A flat, partly polar protein surface is hard to recognize: a binder must displace water from it and compensate the groups that lose their hydrogen bonds. The site on this heavy-metal-associated domain-containing protein from Eubacteriales consists mostly of β-strands, mixing hydrophobic side chains with serines and charges of both signs. The binder is an antibody Fv. All structures and effects described here come from computer prediction, and none has been confirmed by experiment.

Target: MLQSVYFEVKNVQDKHDLKQMKKGLDTLYGVLSVSVNQKEHRVGIDYDTTGVTGQQIQDYLNDRGYTVTGVYDLKV

Starting design: VH: EVQLVESGGGLVQPGGSLRLSCAASGFSISSSNMHWVRQAPGKGLEWVASIDPLFDDTYYADSVKGRFTISADTSKNTAYLQMNSLRAEDTAVYYCARNGLLKFTFLMDYWGQGTLVTVSS VL: DIQMTQSPSSLSASVGDRVTITCRASQSIKRLLAWYQQKPGKAPKLLIYSASNLQSGVPSRFSGSRSGTDFTLTISSLQPEDFATYYCQQGNPNYPATFGQGTKVEIK

Here is the predicted structure of the unmutated complex.
């Protein structure tokens, strides 16, 4: 099943940190697309639930020192 | 059924303004990104602008930045394109389109039939 | 910006022919590539999303494939209703959307 989610995140310091976060997310099996909005502190992700769960993506972010302050599951 | 209906096209002089509307039905635009794509007569497709109505995030092609403004009114389920300082090279059919189900993969799964904008003296 | 180089610009083919159209991205877009069909006077219609996924209602004679930054649309047996112009489009949300210049498929 294909799904989309927004995460609100903190502790993204600059463009370099943003690139590293995006690069890391792009390596997760099942993550199809990563959209970052540094100005608004949001990360949008399209993913395949057979490869990765929304919770696993959130855990990945938290484990790398980003604080997830909001989660918005996007329904059709 | 999903439908998109553009309106507001017409003949305008260089330097003039027009406002295009894209009335949506069969889905809520608050749940999707909306796009404007134009096609000059006999030419290919050119992306113009996009909006995420949920967060009011807007994106523009370099050729229109500072001149065009995309907006959305979720209560009317309608997207808009305000076009100012129009030039002859803006002459095109303007399509509105809905983003597909995956919000962060930009693709246009439903299109309107388009509205013609002609910029000519 | 990501440039999409589409080839050929036009081709002539007969009903029943196998037709291939290619599109190359100037940098990696993973599988974020769509194919559209457009007939004269009509809006484009989505055929293929995510490089190889068939949109609902699209005949199975259409298929898409990817090798690195090279993408192919194939029509396995061309039908009369398939004479149209085809466009690729990259869908990476971090860049302006861009389309290939189009491929016109004409009757031989």
């Amino acid at each position: 099943m294909l799904q989309s989610v927004y995460f609100e995140v903190k502790n993204v310091q600059d463009k370099h940190d943003l690139k590293q976060m995006k690069k890391g997310l792009d390596t997760l099996y099942g993550v199809l697309s990563v959209s970052v909005n540094q100005k608004e502190h949001r990360v949008g992700i399209d993913y395949d639930t057979t490869g990765v769960t929304g919770q696993q993506i959130q855990d990945y972010l938290n484990d790398r020192g980003y604080t997830v302050t909001g989660v918005y599951d996007l329904k059709v | 059924e999903v439908q998109l209906v553009e309106s507001g096209g017409g003949l305008v002089q260089p330097g003039g303004s027009l406002r295009l509307s894209c009335a949506a039905s069969g889905f809520s635009i608050s749940s999707s990104n909306m796009h404007w794509v134009r096609q000059a007569p006999g030419k290919g497709l050119e992306w113009v602008a996009s909006i995420d109505p949920l967060f009011d995030d807007t994106y523009y092609a370099d050729s229109v930045k500072g001149r065009f403004t995309i907006s959305a009114d979720t209560s009317k389920n309608t997207a808009y394109l305000q076009m100012n300082s129009l030039r002859a090279e803006d002459t095109a059919v303007y399509y509105c389109a809905r983003n597909g189900l995956l919000k962060f993969t930009f693709l246009m799964d439903y299109w309107g039939q388009g509205t013609l904008v002609t910029v000519s003296s | 910006d990501i440039q999409m180089t589409q080839s050929p610009s036009s081709l002539s083919a007969s009903v029943g022919d196998r037709v291939t159209i290619t599109c190359r991205a100037s940098q990696s877009i993973k599988r974020l590539l769509a194919w559209y069909q457009q007939k004269p006077g009509k809006a484009p219609k989505l055929l293929i999303y995510s490089a190889s996924n068939l949109q609902s209602g699209v005949p199975s004679r259409f298929s898409g494939s990817r090798s690195g930054t090279d993408f192919t649309l194939t029509i396995s047996s061309l039908q009369p209703e398939d004479f149209a112009t085809y466009y690729c489009q990259q869908g990476n949300p971090n860049y302006p959307a861009t389309f290939g210049q189009g491929t016109k498929v004409e009757i031989k």

Numbering is sequential along each chain. Binder residues are marked VH or VL, and unmarked residues belong to the target. Each mutant is made from and compared with the current lead, initially the starting design.

## Mutant 1: VH 55 and 104, VL 31

VH Phe55Tyr alters a ring lying against Tyr6 and Arg42, and VL Arg31Leu a residue grazing Leu32. VH Phe104Leu changes a central residue that contacts Ser4, Tyr6, Ser35, Gly44, Ile45, Asp46 and Leu74. Predicted affinity falls sharply. No reliable binding geometry emerges, perhaps because leucine cannot cover the strands as a flat ring does.

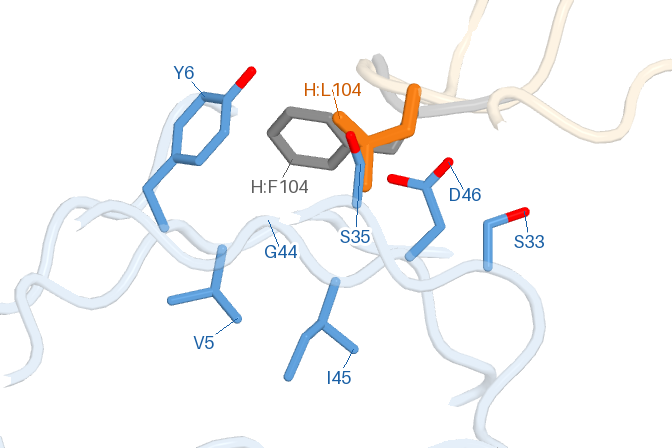
VH Phe104Leu, with the old side chain gray, the new one orange, and target residues including Tyr6, Ser35 and Gly44 blue. These views use one predicted model apiece and draw its polar contacts as dashes; only those that persist from model to model count as bonds in the text.

## Mutant 2: VH 54 and 57

VH Leu54Pro replaces a residue brushing Leu74, while VH Asp57Glu lengthens an acid that hydrogen-bonds to Asn37 and forms a salt bridge with Arg42. The calculation disfavors the pair. Neither new residue holds a steady contact, and VH Asp52 loses its bond to Tyr6. Glutamate may overreach, or proline may reshape the loop.

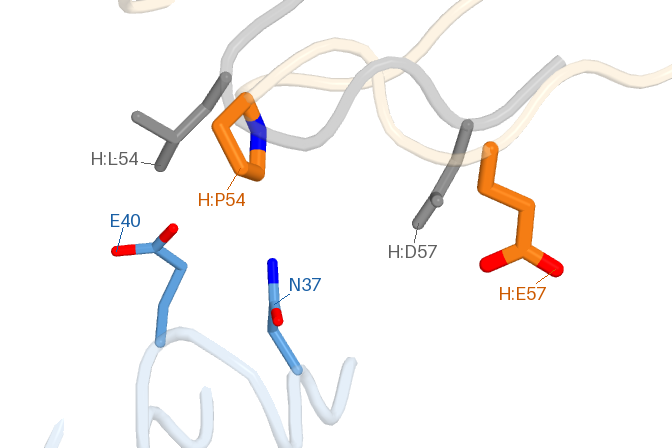
VH Asp57Glu and Leu54Pro with target Asn37 and Glu40, the old binder superposed on the new pose.

## Mutant 3: VH 102 and 103, VL 93

VH Leu102Tyr changes a contact with Leu2, Gln3 and Asp46, and VL Pro93Val one with Ser35. VH Lys103Asn shortens a residue that touches Tyr6 and Leu74 and bonds through its backbone to Ser4 and Asp46. The predicted effect is negative. VH Tyr102 loses Gln3, VH Asn103 loses Tyr6 and Asp46, and VL Val93 only skims the surface. These losses apparently outweigh a new salt bridge from VL Arg31 to Asp48.

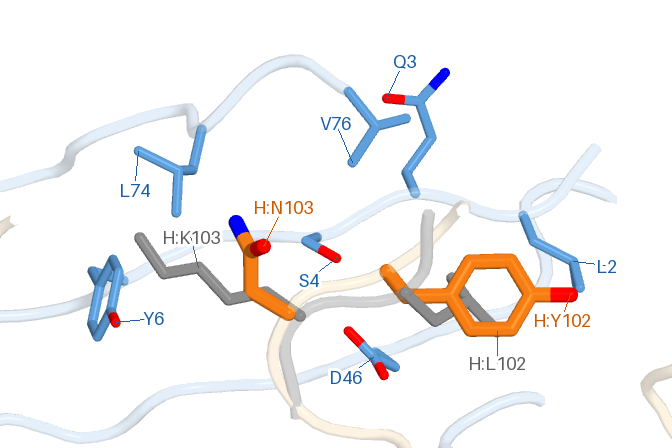
VH Lys103Asn and Leu102Tyr with target Leu2, Ser4, Asp46 and Leu74.

## Mutant 4: VH 31, 103 and 105

VH Ser31Arg, at a position without stable contacts, joins VH Lys103Arg and VH Thr105Pro. Both lysine and threonine bond to Asp46 through the backbone, and threonine also uses its hydroxyl. By the model, this mutant is far less likely to bind. It cannot be placed with confidence, plausibly because proline has neither a backbone NH nor a hydroxyl to offer Asp46.

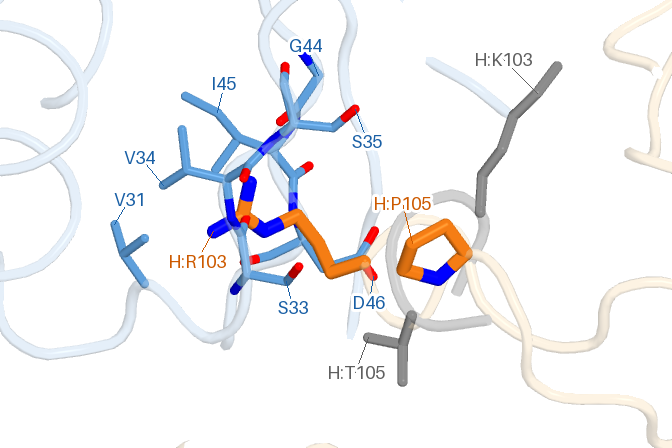
VH Lys103Arg and Thr105Pro laid onto the earlier pose, with target Ser33, Ser35 and Asp46.

## Mutant 5: VH 104, VL 93

VH Phe104His puts a polar ring at the central contact over Gly44 and Ile45, and VL Pro93Tyr enlarges the residue against Ser35. Predicted affinity falls. The complex is poorly defined; histidine may be costlier to bury, or tyrosine too bulky.

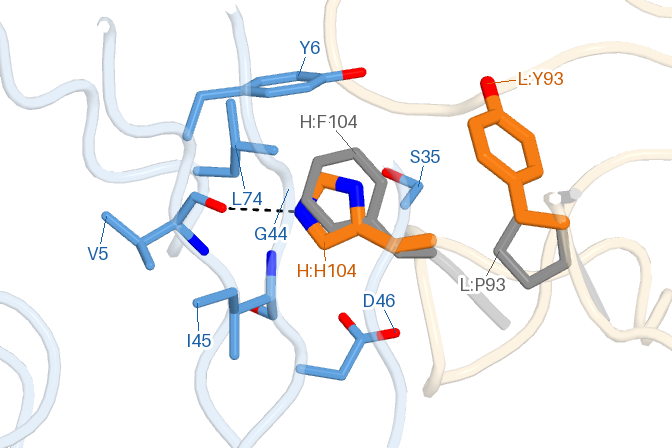
VH Phe104His and VL Pro93Tyr with target Tyr6, Ser35, Gly44 and Leu74.

## Mutant 6: VH 54 and 104, VL 32

VH Phe104Ala removes the central ring, VH Leu54Gly removes a light touch on Leu74, and VL Leu32Gln makes the residue against Ser33 polar. The calculation strongly disfavors the set. No dependable pose results, consistent with a gap where the ring lay, although the other replacements may contribute.

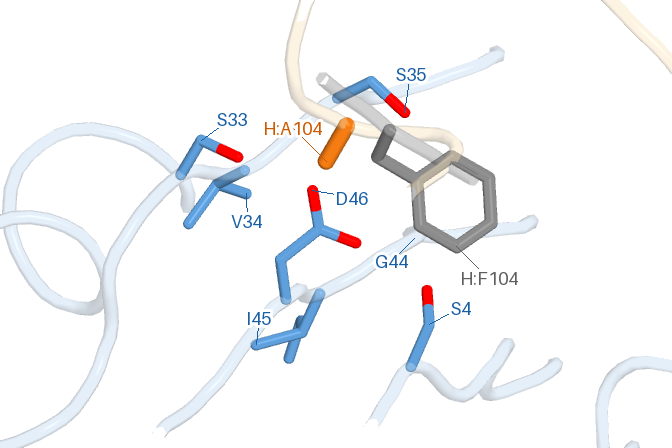
VH Phe104Ala with target Ser4, Ser35, Gly44 and Ile45.

## Mutant 7: VH 55 and 105

VH Phe55Gly deletes the ring against Tyr6 and Arg42, and VH Thr105Val exchanges the hydroxyl bonded to Asp46 for a methyl. The predicted effect is strongly negative. The binder's placement becomes uncertain, which could reflect lost packing, a lost hydrogen bond or both.

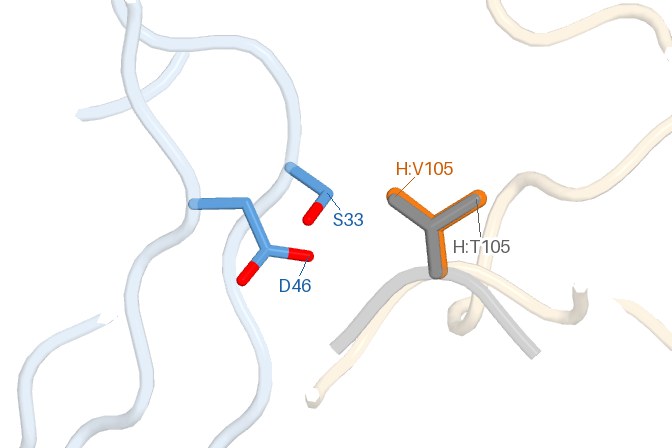
VH Thr105Val with target Ser33 and Asp46.

## Mutant 8: VH 52 and 102, VL 94

VH Asp52Glu extends a hydrogen-bond partner of Tyr6, and VH Leu102Thr shrinks the residue against Leu2, Gln3 and Asp46. VL Asn94Tyr replaces an amide bonded to the backbone of Val34 and Val36. Predicted affinity drops steeply. With no trustworthy geometry, the cause is open, though tyrosine is unlikely to reproduce the amide's bonds.

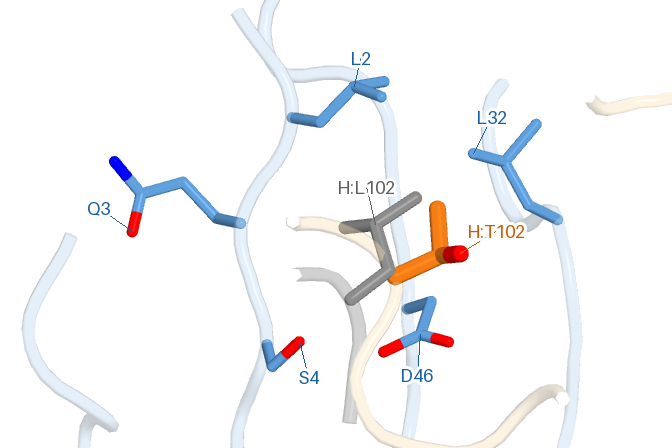
VH Leu102Thr with target Leu2, Gln3 and Asp46.

## Mutant 9: VH 104 and 105

VH Phe104Lys puts a charge in place of the central ring, and VH Thr105His replaces the hydroxyl partner of Asp46. The model finds binding much less likely. It settles on no clear arrangement, perhaps because lysine resists burial and histidine fits poorly beside Asp46.

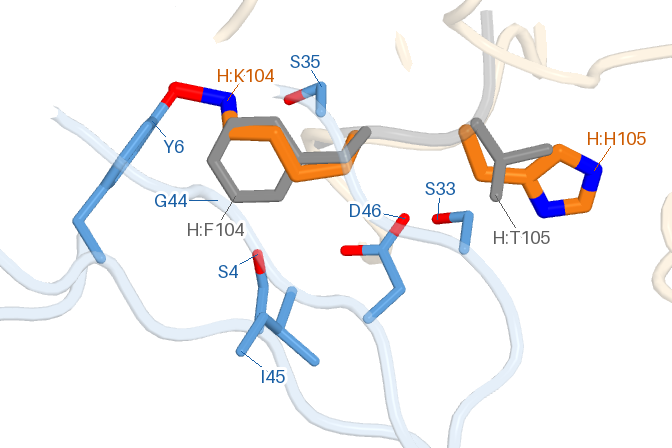
VH Phe104Lys and Thr105His with target Tyr6, Ser33, Gly44 and Asp46.

## Mutant 10: VH 105 and 106

VH Thr105Ser trims a methyl from the residue bonded to Asp46, while VH Phe106Trp enlarges a ring with no steady target contact. Predicted affinity rises, and this becomes the current lead. VH Ser105 keeps the backbone and hydroxyl bonds, and VH Trp106 gains no contact. The contacts do not explain the improvement, but serine retains the hydroxyl that proline, valine and histidine lack.

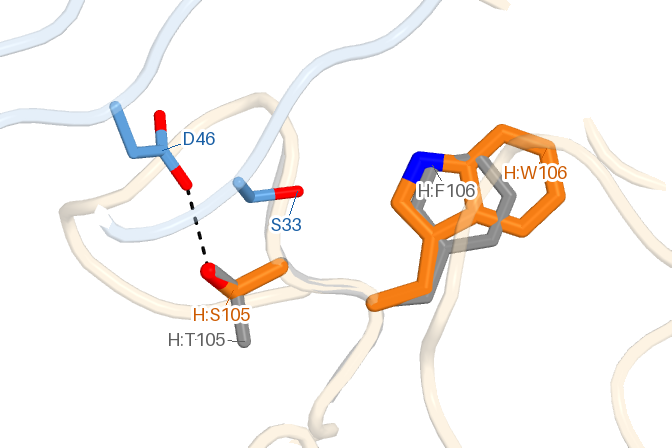
VH Thr105Ser and Phe106Trp with target Ser33 and Asp46.

## Mutant 11: VH 57 and 101, VL 30

VH Asp57Gln neutralizes the partner of Asn37 and Arg42, and VH Leu101His changes a contact with Val76. VL Lys30Arg replaces a lysine that pairs with Asp26 and bonds to the backbone of Asp26 and Val31. The combination is heavily disfavored by the calculation. VH His101 still meets Val76 and VL Arg30 keeps the salt bridge, but VH Gln57 only grazes its partners, making it the likeliest cause.

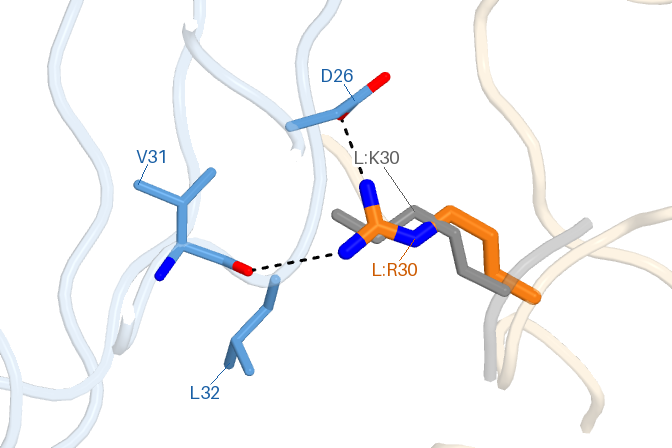
VL Lys30Arg with target Asp26, Val31 and Leu32.

## Mutant 12: VH 57 and 102, VL 30

VH Asp57Ser removes the charge facing Arg42, VH Leu102Glu puts an acid against Leu2 and Asp46, and VL Lys30Glu reverses the charge facing Asp26. The predicted effect is negative. VH Ser57 bonds to Glu40 and Arg42, but each new glutamate lies near a target aspartate. Repulsion probably contributes, and backbone bonds from VH Lys103 to Ser4 and VH Ser105 to Asp46 disappear.

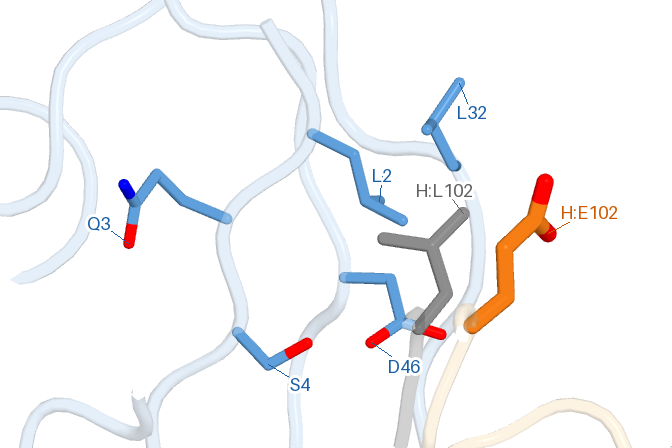
VH Leu102Glu with target Leu2, Ser4 and Asp46.

## Mutant 13: VH 28 and 52, VL 92

VH Asp52Asn neutralizes the acid bonded to Tyr6, while VH Ser28Thr and VL Asn92Ser alter residues without stable contacts. The calculation favors this mutant, and all three replacements enter the current lead. None of the new residues steadily touches the target, so the Tyr6 bond seems dispensable. Elsewhere, VH Leu102 gains Leu32, and VH Phe104 trades Ser4 and Tyr6 for Val5. These mixed shifts offer no clear explanation.

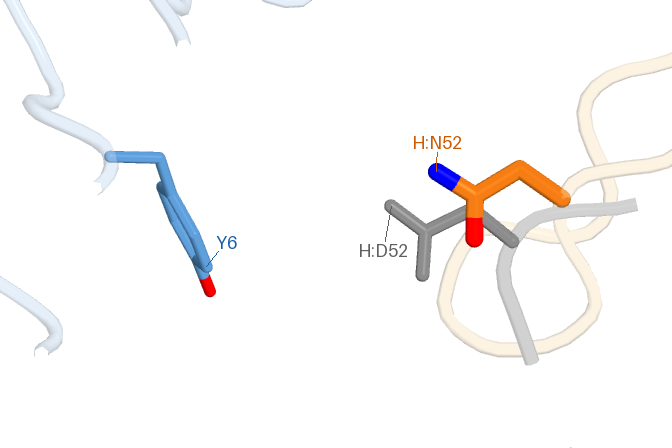
VH Asp52Asn with target Tyr6.

## Mutant 14: VH 55 and 102, VL 93

VH Phe55Trp enlarges the ring against Tyr6 and Arg42, and VH Leu102Val shortens the residue against Leu2, Leu32 and Asp46. VL Pro93Thr replaces a proline now lying along Ser33, Val34 and Ser35. Predicted affinity falls greatly. VH Trp55 adds Asn37 and Gly44, but VH Val102 keeps only Asp46, VL Thr93 barely reaches the target, and VL Lys30 loses its salt bridge. The local gain seems to come with a poorer overall fit.

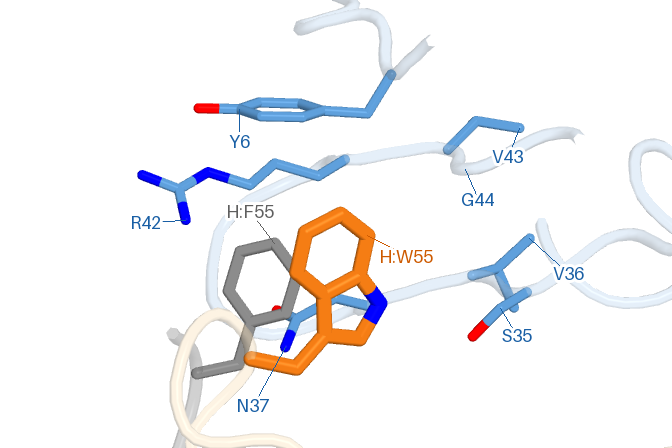
VH Phe55Trp with target Tyr6, Asn37, Arg42 and Gly44, the old binder superposed on the new pose.

## Mutant 15: VH 55, 102 and 103

VH Phe55Val shrinks the partner of Tyr6 and Arg42, and VH Leu102His alters that of Leu2, Leu32 and Asp46. VH Lys103Trp enlarges a residue now resting on Ser4 and Val76. Binding is far less likely, by the model. VH Trp103 reaches Leu74 and the Lys75 backbone, but VH His102 loses Leu32 and VH Val55 hardly meets its partners. Lost aromatic packing is one plausible cause.

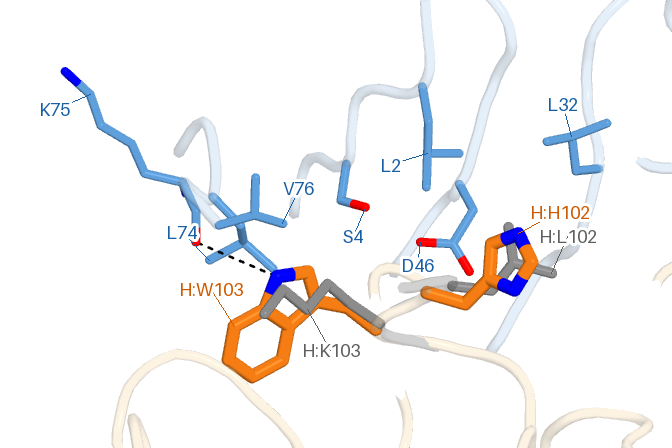
VH Lys103Trp and Leu102His with target Leu2, Asp46, Leu74 and Lys75.

## Mutant 16: VH 57 and 101, VL 30

VH Asp57Thr and VL Lys30Val remove the charges paired with Arg42 and Asp26, respectively. VH Leu101Lys changes a residue now just brushing Leu2, Ser4 and Asp46. The calculation disfavors the mutant. VH Lys101 remains marginal, VH Thr57 only grazes Asn37, and VL Val30 disengages, so the lost polar bonds probably account for the decline.

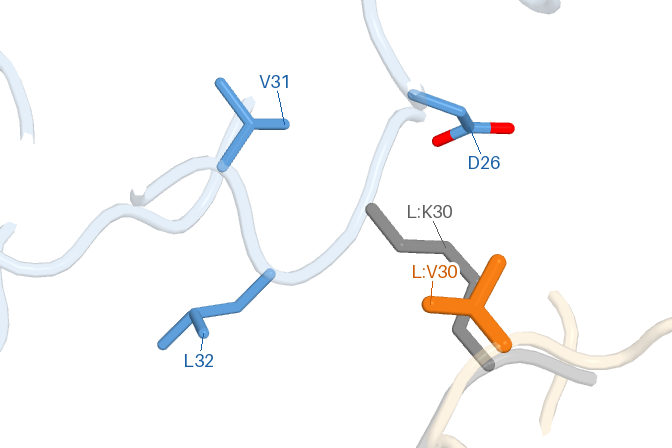
VL Lys30Val with target Asp26, Val31 and Leu32.

## Mutant 17: VH 33 and 107, VL 31

VH Asn33Ser, VH Leu107Phe and VL Arg31Glu all replace residues lacking steady target contacts. The predicted effect is positive, and the current lead takes up all three. The new residues make no stable contacts either. However, VH Leu54 gains a backbone bond to Arg42, VH Phe55 reaches Asn37 and VH Leu101 regains Val76, while some packing on Val5, Leu32 and Ser33 is lost. The benefit may be indirect, through loop positioning.

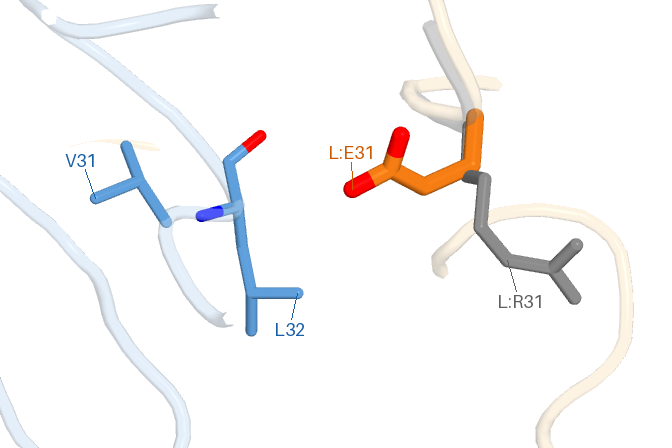
VL Arg31Glu with target Val31 and Leu32.

## Mutant 18: VH 57, 102 and 104

VH Asp57Tyr replaces the hydrogen-bond partner of Asn37, VH Leu102Asp puts an acid against Leu2 and Asp46, and VH Phe104Ile exchanges the central ring for a branched chain. Predicted affinity falls sharply. No credible pose is found; loss of the ring and repulsion from Asp46 are both reasonable explanations.

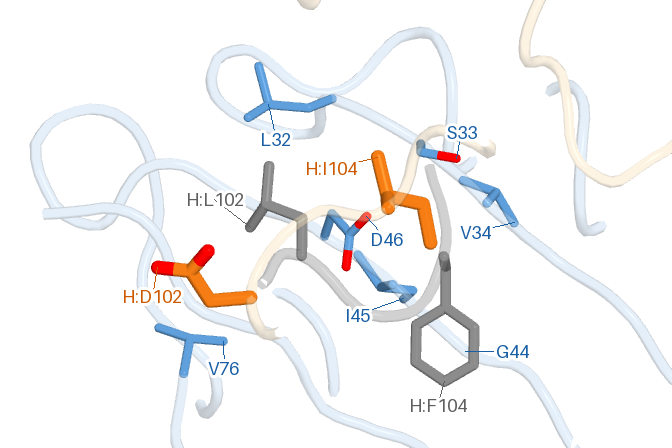
VH Phe104Ile and Leu102Asp laid onto the earlier pose, with target Ser33, Gly44, Ile45 and Asp46.

## The resulting design

Mutant 17 is the best design overall, and the calculation favors it far above the start. It carries VH Ser28Thr, Asn33Ser, Asp52Asn, Thr105Ser, Phe106Trp and Leu107Phe, with VL Arg31Glu and Asn92Ser, and its interface is predicted with confidence.

Final design: VH: EVQLVESGGGLVQPGGSLRLSCAASGFTISSSSMHWVRQAPGKGLEWVASINPLFDDTYYADSVKGRFTISADTSKNTAYLQMNSLRAEDTAVYYCARNGLLKFSWFMDYWGQGTLVTVSS VL: DIQMTQSPSSLSASVGDRVTITCRASQSIKELLAWYQQKPGKAPKLLIYSASNLQSGVPSRFSGSRSGTDFTLTISSLQPEDFATYYCQQGSPNYPATFGQGTKVEIK

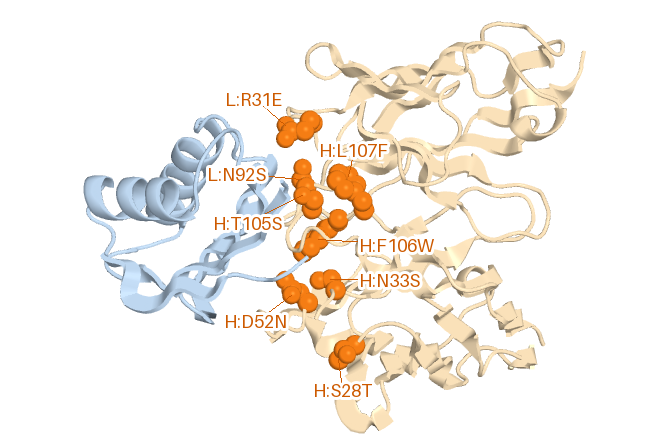
The final complex, with the target pale blue, the binder pale orange, and side chains that differ from the start as orange spheres.

## What the target asks of a binder

Because no replacement is tested alone, preferences at single positions are inferences. The predictions favor phenylalanine at VH 104, spread across the strands, and a small hydroxyl side chain at VH 105, which joins the backbone of VH 103 to 105 in bonding to Asp46. Beside them, they favor VH Leu101 against Val76, VH Leu102 against Leu2, and VH Lys103 along Ser4 and Leu74.

Around this center, they favor VH Phe55 against Tyr6 and Arg42, the short acid VH Asp57 at Asn37, and a positive VL Lys30 at Asp26. VL Leu32 and VL Pro93 provide nonpolar cover for Ser33 and Ser35, while the amide of VL Asn94 bonds to the Val36 backbone.

The predictions argue against acids facing Asp26 or Asp46, losing the VH 105 hydroxyl, and resizing the rings at VH 55 or VH 104. The favored mutants preserve these main contact groups and mostly change residues that have no steady contact with the target.